A nanobody interface on a response regulator receiver protein from Nostocales

The surface that the nanobody covers on its target, a response regulator receiver protein from Nostocales, consists of one face of a helix together with a neighbouring strand and loop. Much of it is hydrophobic, with polar and charged side chains interspersed. All structures and outcomes described here are computed predictions rather than measurements.

The target sequence is: MHNHTKQIFICDDSVENTLWLKSALLIHGFKSKIFLSGVALLDFLDNKPDLPDLLIVDLKMPVISGLEIIQKIKQSHKLKSIPIILITGIDKFDIENINHVEINGFIRKAIDLDTLIASVTALLPKD

The starting nanobody sequence is: EVQLVESGGGLVQAGGSLRLSCVASGIISRLLGLAWYRQPPGNERDWVATIVSGRPLYADSVKGRFTVSRDNAKNTLYLQMNSLEPEDTATYYCWDLLRDIWGQGTLVTVSS

Folding the sequences together gives this model.
Amino acid sequence: MHNHTKQIFICDDSVENTLWLKSALLIHGFKSKIFLSGVALLDFLDNKPDLPDLLIVDLKMPVISGLEIIQKIKQSHKLKSIPIILITGIDKFDIENINHVEINGFIRKAIDLDTLIASVTALLPKD
Amino acid sequence: EVQLVESGGGLVQAGGSLRLSCVASGIISRLLGLAWYRQPPGNERDWVATIVSGRPLYADSVKGRFTVSRDNAKNTLYLQMNSLEPEDTATYYCWDLLRDIWGQGTLVTVSS
């Protein structure tokens, strides 16, 4: 049986959002790593053996969107099993479009701490 | 390159107070997310307090006794520690959440 430290990756181009997410996770004992762009995230995933146990991705980012990141991950045999929470500040219409993408969780911006922790706890492997 | 240097530790009697400082230097335009951790003798590092964009968060064990604050003009993070208990004895570290950079630490010893 493998004994791994759980690791969450956060991908959001907003420095303030990433720090707030990391702080919220930290309070509840979760470790996380910040990526400020989809390019940085995908480069890390391609070149490093350390895969996350959960990925939190912002929908709207310059260059590579959250949806594009999800598509690349789900097309990869190596990466497709990583659970993904998508965060968006966009309303009902975008939620319907997101339902065509294989994601494991969805959080609307103006993030409520209880919602974040519940989603993370539900998707991370239990000890 | 960012460097963090803690100071202000020392020996204090139970019930006393100390103020720790963490000075940031190097190539940074703004400190956005900093945290205090502590490592009691023979134990793992424990989270103490975080400040992000002026909003502080505290571990339950220090709420009401410790206050984190920052002075942007001096690139300095402070930890005001009041009503100290022997259980607060530890090396206190400053941590940059974004860059994952740690300071060298400053020792606080609280005698009974």

Residues are numbered sequentially along each chain, not by an antibody scheme. At the start, the binder's framework residues Tyr37 and Trp47 rest on target Leu26, with Trp47 also reaching Ile27. Leu32 in CDR1 meets target Val15, while in CDR2 Val52 lies against target Leu19 and Trp20, and Arg55 against Trp20. In CDR3, Trp95 and Leu97 contact target Lys22, and Leu98 covers target Ile34 and Leu36. Each candidate is made from the best design so far, initially this one.

The first candidate changes Ser53 to Asn in CDR2. Relative to the starting design, this edit is predicted to weaken the interaction. The serine only grazes target Glu16, and the variant cannot be placed on the target with confidence, so the contacts do not explain the loss. Ser53 stays.

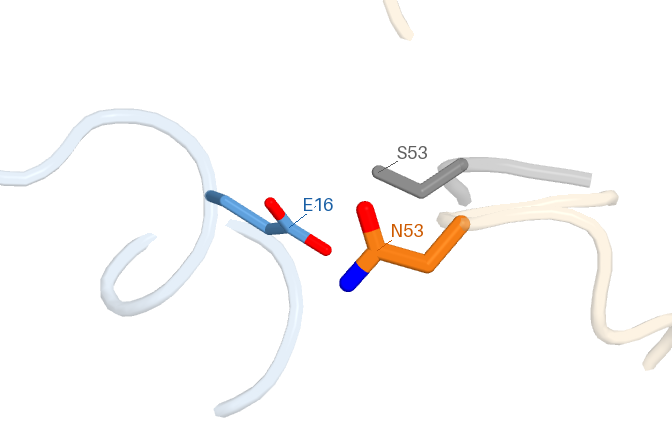
Ser53 to Asn near target Glu16, overlaid on the earlier pose, with the old side chain gray, the new one orange and target residues blue. The close-ups each come from a single predicted structure, whose polar contacts are dashed; the description keeps to bonds found in a majority of the models.

With Leu97 changed to Lys in CDR3, affinity is expected to decrease. Leucine lies against target Lys22 and hydrogen-bonds to it through the backbone, whereas the variant has no reliable modelled position. Repulsion between the two lysines is a plausible cause, and the edit is dropped.

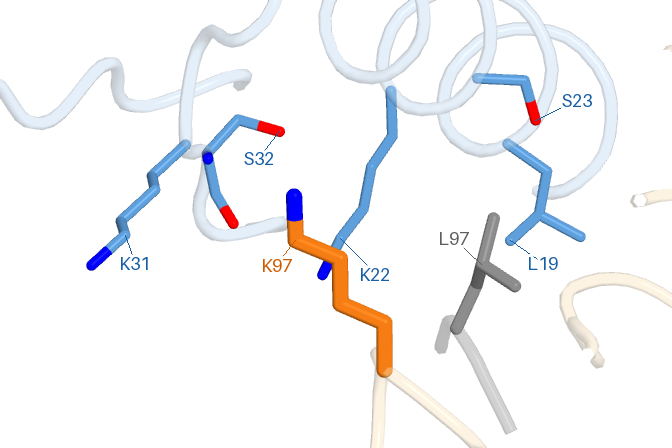
Leu97 to Lys, overlaid on the earlier pose, with target Leu19, Lys22, Ser23, Lys31 and Ser32.

In terms of predicted binding, Arg55 to Asn in CDR2 is neither a gain nor a loss. Arginine rests on target Trp20, but where the asparagine would sit is uncertain. The tie suggests that this contact contributes little, and the starting design stands.

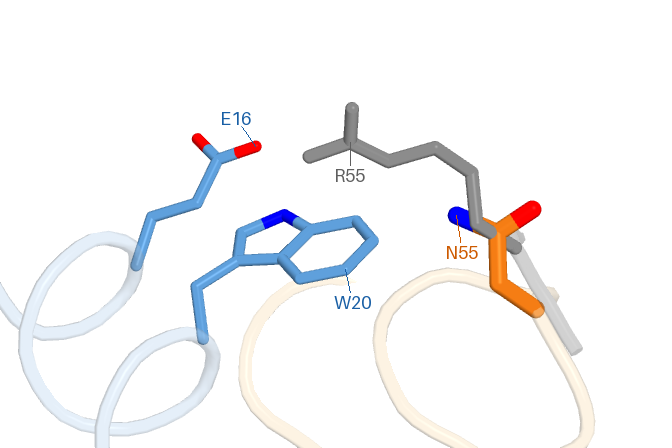
Arg55 to Asn, with target Glu16 and Trp20.

Following the paired edits Gly33 to Leu in CDR1 and Leu57 to Val in CDR2, the nanobody is predicted to bind less tightly. Gly33 lightly touches target Leu19, and Leu57 skims target Ser23 and Ile27; the variant yields no trustworthy arrangement. A leucine at position 33 may crowd the helix, but the two effects cannot be separated. Neither edit is kept.

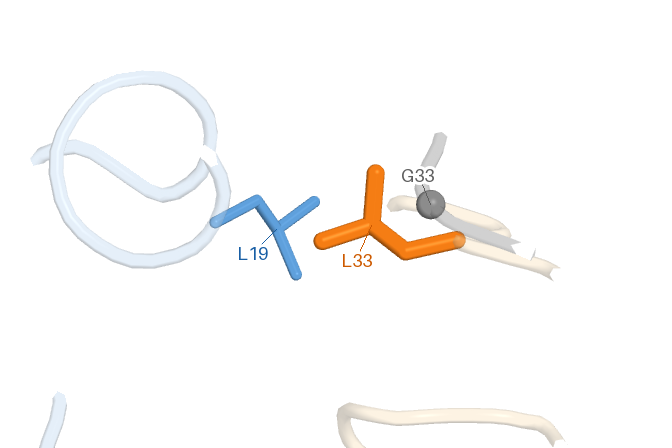
Gly33 to Leu, overlaid on the earlier pose, beside target Leu19.

Changing Ser53 to Asp makes the modelled interaction weaker than that of the starting design. The placement is uncertain, although a carboxylate near target Glu16 could be repelled. Since neutral asparagine also loses ground, the small size of serine may matter more than charge, and it is retained.

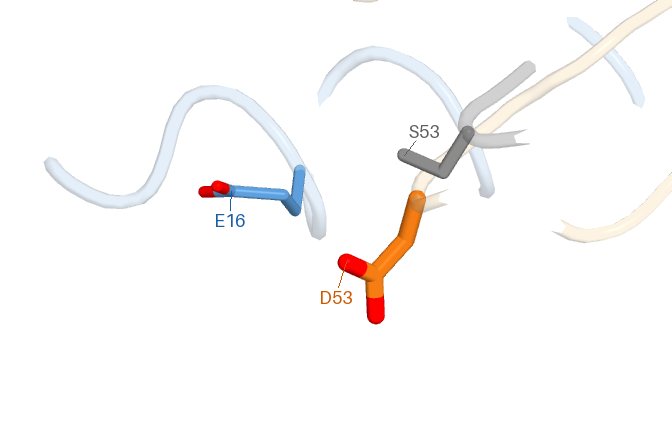
Ser53 to Asp, beside target Glu16.

When Arg55 is changed to Met, predicted affinity stays about level. Methionine makes only glancing contact with target Trp20, while elsewhere binder Asp100 gains a salt bridge to target Lys22. These shifts may offset each other or may both be minor. The edit is not adopted.

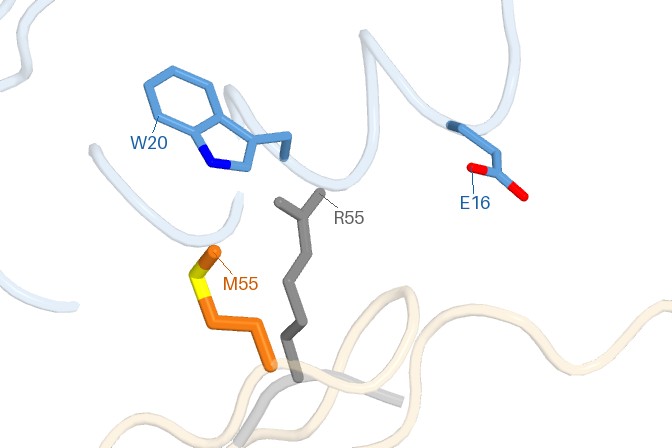
Arg55 to Met, with target Glu16 and Trp20.

The next candidate combines Leu97 to Met with Asp100 to Glu in CDR3, and in predicted binding it improves on the starting design. Met97 lacks the earlier backbone hydrogen bond but lies against target Ser23 as well as Lys22. Glu100 forms a salt bridge with Lys22, where aspartate had no stable contact. A flexible nonpolar chain and a longer acid plausibly suit this exposed lysine, though this comparison cannot divide the credit. Both edits are carried forward.

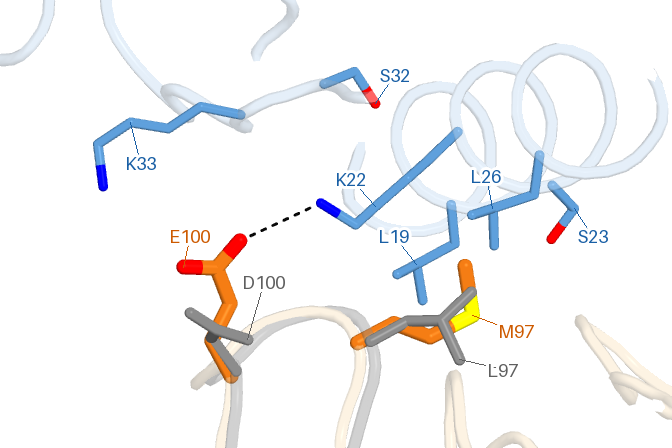
Leu97 to Met and Asp100 to Glu, with target Leu19, Lys22, Ser23, Leu26, Ser32 and Lys33.

After Met97 is changed to Tyr, the nanobody is expected to bind far less tightly than the best design so far. The fit of methionine against target Lys22 and Ser23 gives way to a poorly defined complex. A rigid aromatic ring is probably too bulky this close to the helix, and Met97 remains.

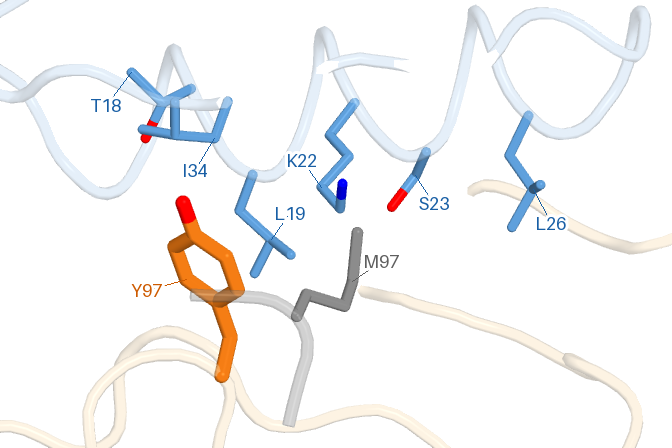
Met97 to Tyr, with target Thr18, Leu19, Lys22, Ser23, Leu26 and Ile34.

Relative to the best design so far, Gly33 to Asp makes the computed interaction much weaker. Glycine sits just within reach of target Leu19, and no dependable structure emerges for the variant. Aspartate would bring both bulk and charge to a hydrophobic spot; a shortage of room would also fit the earlier candidate carrying leucine here. Glycine is kept.

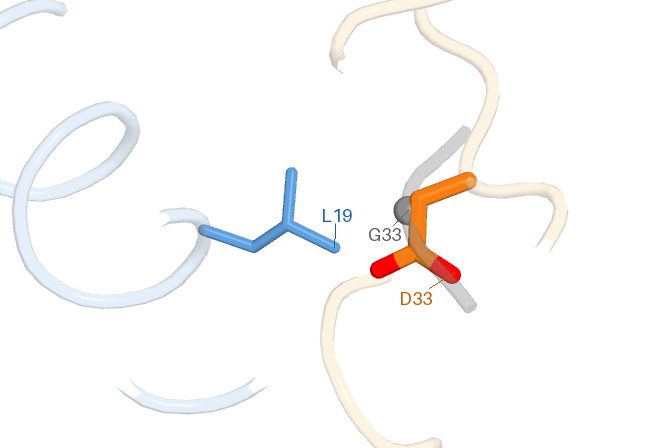
Gly33 to Asp, beside target Leu19.

With Arg55 changed to Ser, affinity is expected to hold roughly steady. The short side chain gives up the contact with target Trp20 and finds no lasting replacement, which again implies that this contact is dispensable. The best design so far is unchanged.

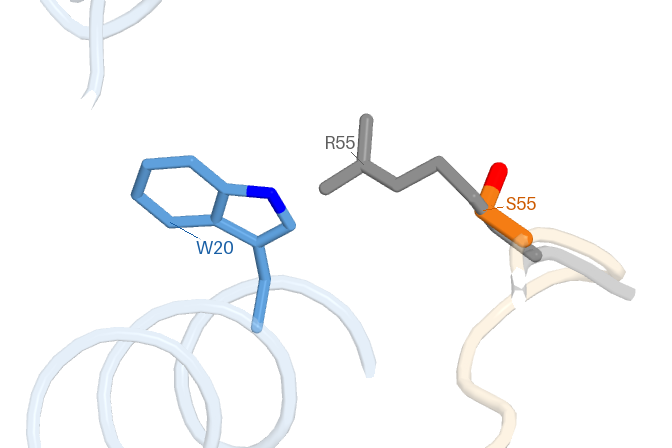
Arg55 to Ser, with target Trp20.

For predicted binding, Met97 to Glu is a large step backward. An acid might seem a natural partner for target Lys22, yet the variant cannot be positioned reliably. Methionine presumably covers the hydrocarbon stem of that lysine and the adjacent Ser23, in a place where a charged group would pay heavily for shedding water. The edit is discarded.

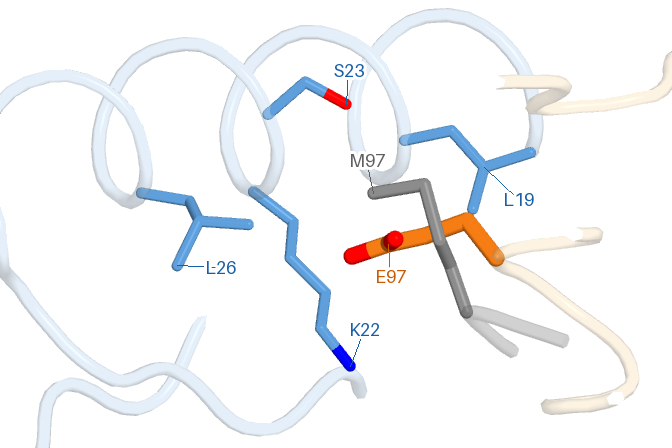
Met97 to Glu, with target Leu19, Lys22, Ser23 and Leu26.

Following Arg55 to Lys together with Glu100 to Asp, the nanobody is predicted to bind less tightly. Lys55 loses the contact with target Trp20, and Asp100 loses the salt bridge to target Lys22, although binder Met97 gains a backbone hydrogen bond to that lysine. Aspartate, one methylene shorter, may reach the charge less easily. The pair is set aside.

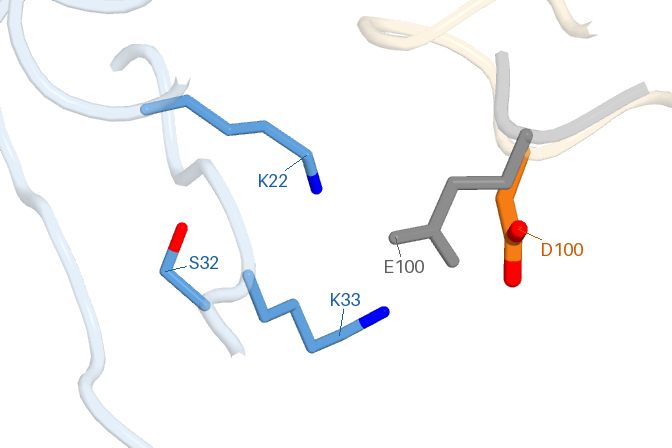
Glu100 to Asp, with target Lys22, Ser32 and Lys33.

On its own, Arg55 to Lys leaves the modelled interaction about as strong as in the best design so far. Lysine again makes no persistent contact in place of the one with target Trp20. This points to Glu100 to Asp as the cause of the preceding loss and supports the value of the longer acid. Arg55 stays.

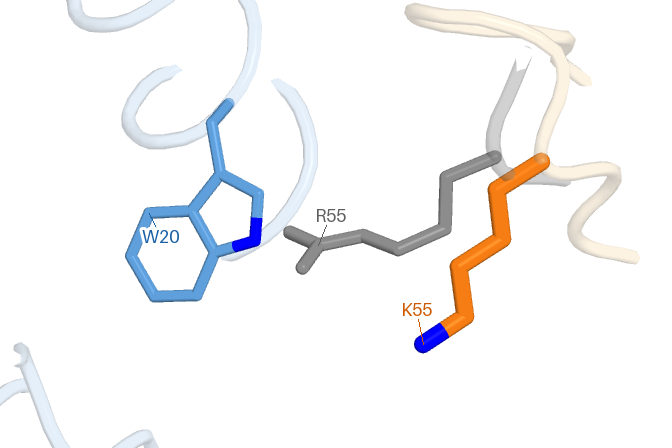
Arg55 to Lys, with target Trp20.

When Arg55 to Asn is combined with Met97 to Arg, predicted affinity falls sharply. The original residues meet target Trp20 and target Lys22 and Ser23 respectively, while the variant's contacts cannot be assigned. Because Asn55 was neutral in the starting design, suspicion falls on Arg97, which would put a large cation beside Lys22. Neither edit is retained.

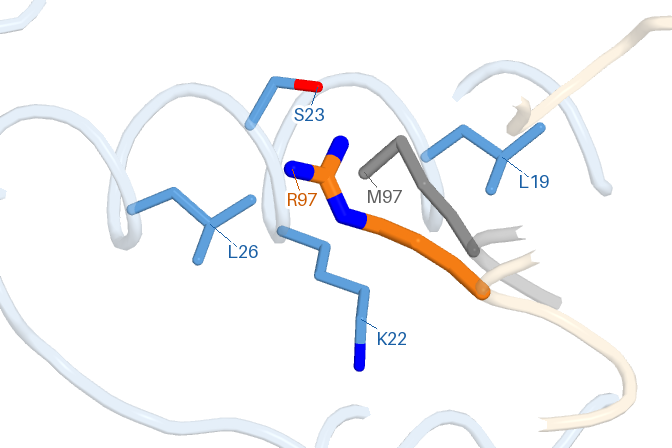
Met97 to Arg, overlaid on the earlier pose, with target Leu19, Lys22, Ser23 and Leu26.

In terms of computed binding, Leu98 to Ile in CDR3 is an improvement over the best design so far. Leucine covers target Ile34 and Leu36, whereas isoleucine settles on Leu19 of the helix, and binder Met97 gains a backbone hydrogen bond to target Lys22. The two side chains are isomers, so the gain probably reflects shape, with branching nearer the backbone seating the loop more favorably. Ile98 is carried forward.

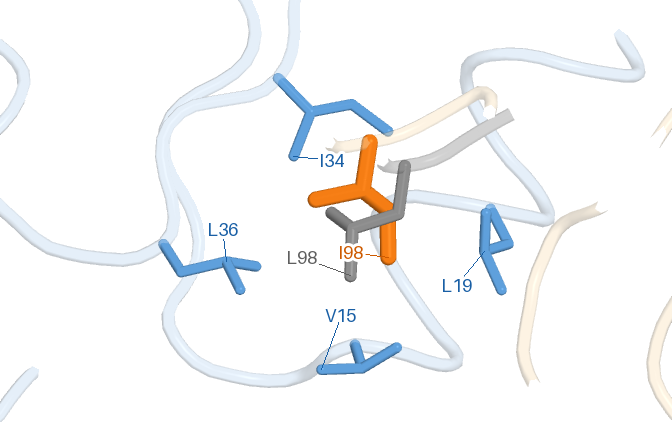
Leu98 to Ile, with target Val15, Leu19, Ile34 and Leu36.

After the CDR3 edits Arg99 to Asn and Glu100 to Asn, the nanobody is expected to bind far less tightly. Arg99 has no consistent partner on the target, but Glu100 by now bridges both target Lys22 and Lys33. The variant's placement is unresolved. Loss of the negative charge is the likeliest explanation, although an effect of Arg99 on the loop cannot be excluded. Both edits are dropped.

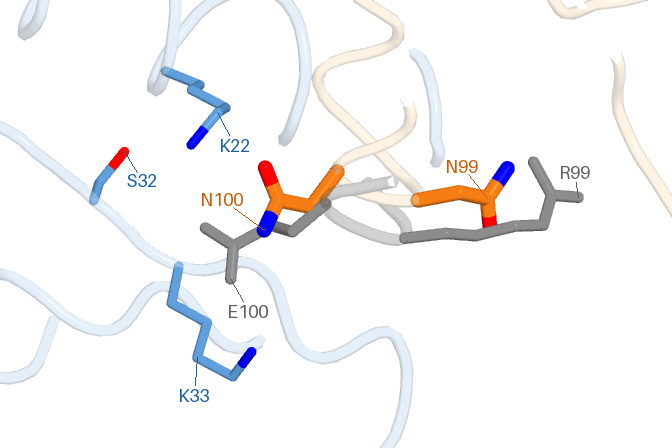
Arg99 to Asn and Glu100 to Asn, with target Lys22, Ser32 and Lys33.

Compared with the best design so far, Thr50 to His in CDR2 strengthens the predicted interaction. Threonine scarcely reaches target Ser23, whereas histidine both rests against it and forms a hydrogen bond with it. The larger polar ring appears to fill a gap while giving the hydroxyl a partner. Binder Leu57 loosens its contact with target Ile27, and His50 is adopted.

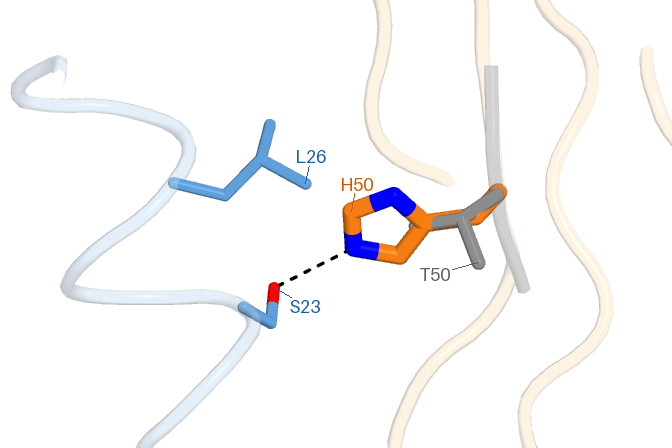
Thr50 to His, with target Ser23 and Leu26.

With Leu57 changed to Gly, affinity is predicted to increase. Leucine only brushes target Ser23 and Ile27, and glycine keeps just a faint contact with Ile27. The larger changes lie elsewhere: binder His50 extends onto target Leu26 and Ile27, and binder Ile98 gains target Val15, while binder Val52 leaves target Trp20. Removing the side chain may let its neighbours settle closer to the helix. Gly57 is carried forward.

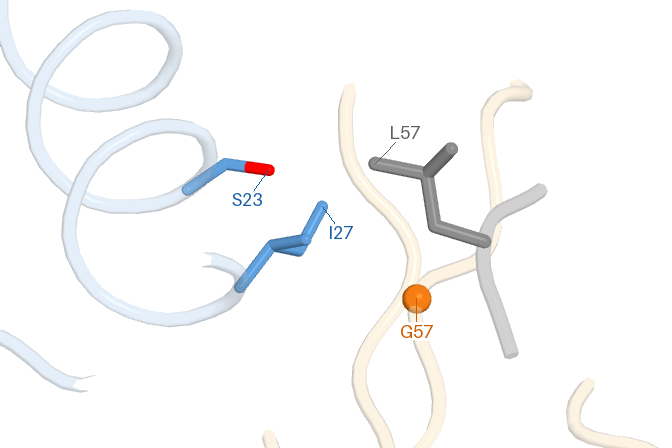
Leu57 to Gly, with target Ser23 and Ile27.

In modelled binding, His50 to Ile is a large step backward from the best design so far. Isoleucine still touches target Ser23 but loses the hydrogen bond and the contacts with Leu26 and Ile27. Binder Val52 also parts from target Ser23, and binder Ile98 from target Val15 and Ile34. New contacts from binder Leu31 to Val15 and from binder Met97 to Ser23 evidently do not compensate. Like threonine, isoleucine seems to lack the reach of the polar ring, and His50 is kept.

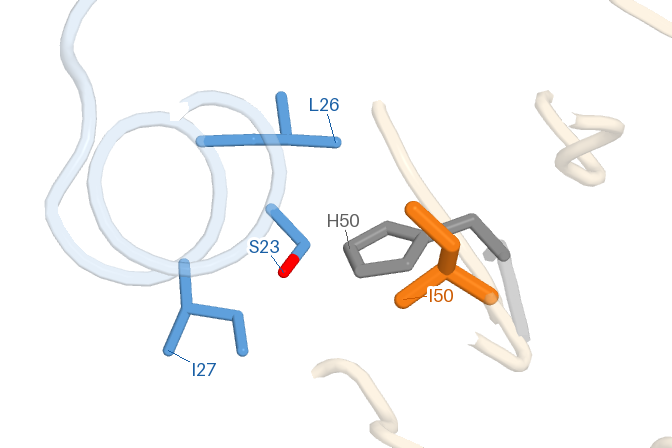
His50 to Ile, with target Ser23, Leu26 and Ile27.

The best design overall carries Thr50 to His, Leu57 to Gly, Leu97 to Met, Leu98 to Ile and Asp100 to Glu. It is predicted to bind far better than the starting design, and its interface is modelled with confidence.

Its sequence is: EVQLVESGGGLVQAGGSLRLSCVASGIISRLLGLAWYRQPPGNERDWVAHIVSGRPGYADSVKGRFTVSRDNAKNTLYLQMNSLEPEDTATYYCWDMIREIWGQGTLVTVSS

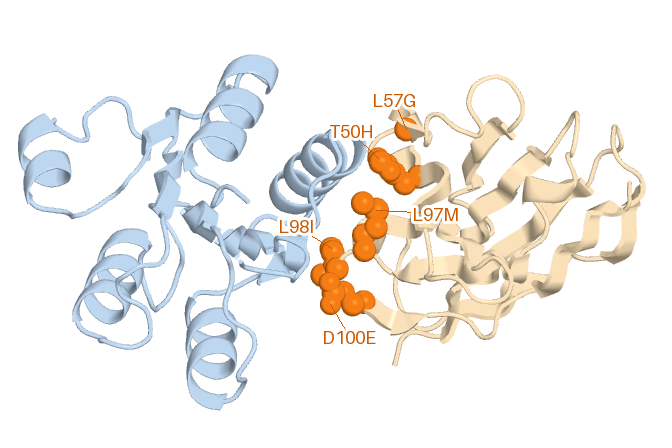
The whole final complex, with the target pale blue, the binder pale orange and the side chains that differ from the start as orange spheres.

Taken together, the predictions favor a binder that covers the hydrophobic face of the target helix while pairing with its polar groups. In CDR3, they favor a flexible nonpolar methionine at position 97 against target Leu19 and Lys22, an isoleucine at 98 among target Val15, Leu19, Ile34 and Leu36, and a glutamate at 100, long enough to reach target Lys22 and Lys33. In CDR2, they favor histidine at 50, which hydrogen-bonds to target Ser23 and, with glycine at 57, also covers Leu26 and Ile27. Binder Trp47, Val52 and Trp95 complete the interface, although no candidate tests them.

Binder position 55 accepts varied side chains with little predicted effect. The predictions disfavor charged or aromatic residues at 97, a shorter acid and probably a neutral residue at 100, isoleucine at 50, and the larger side chains tried in place of Gly33 and Ser53.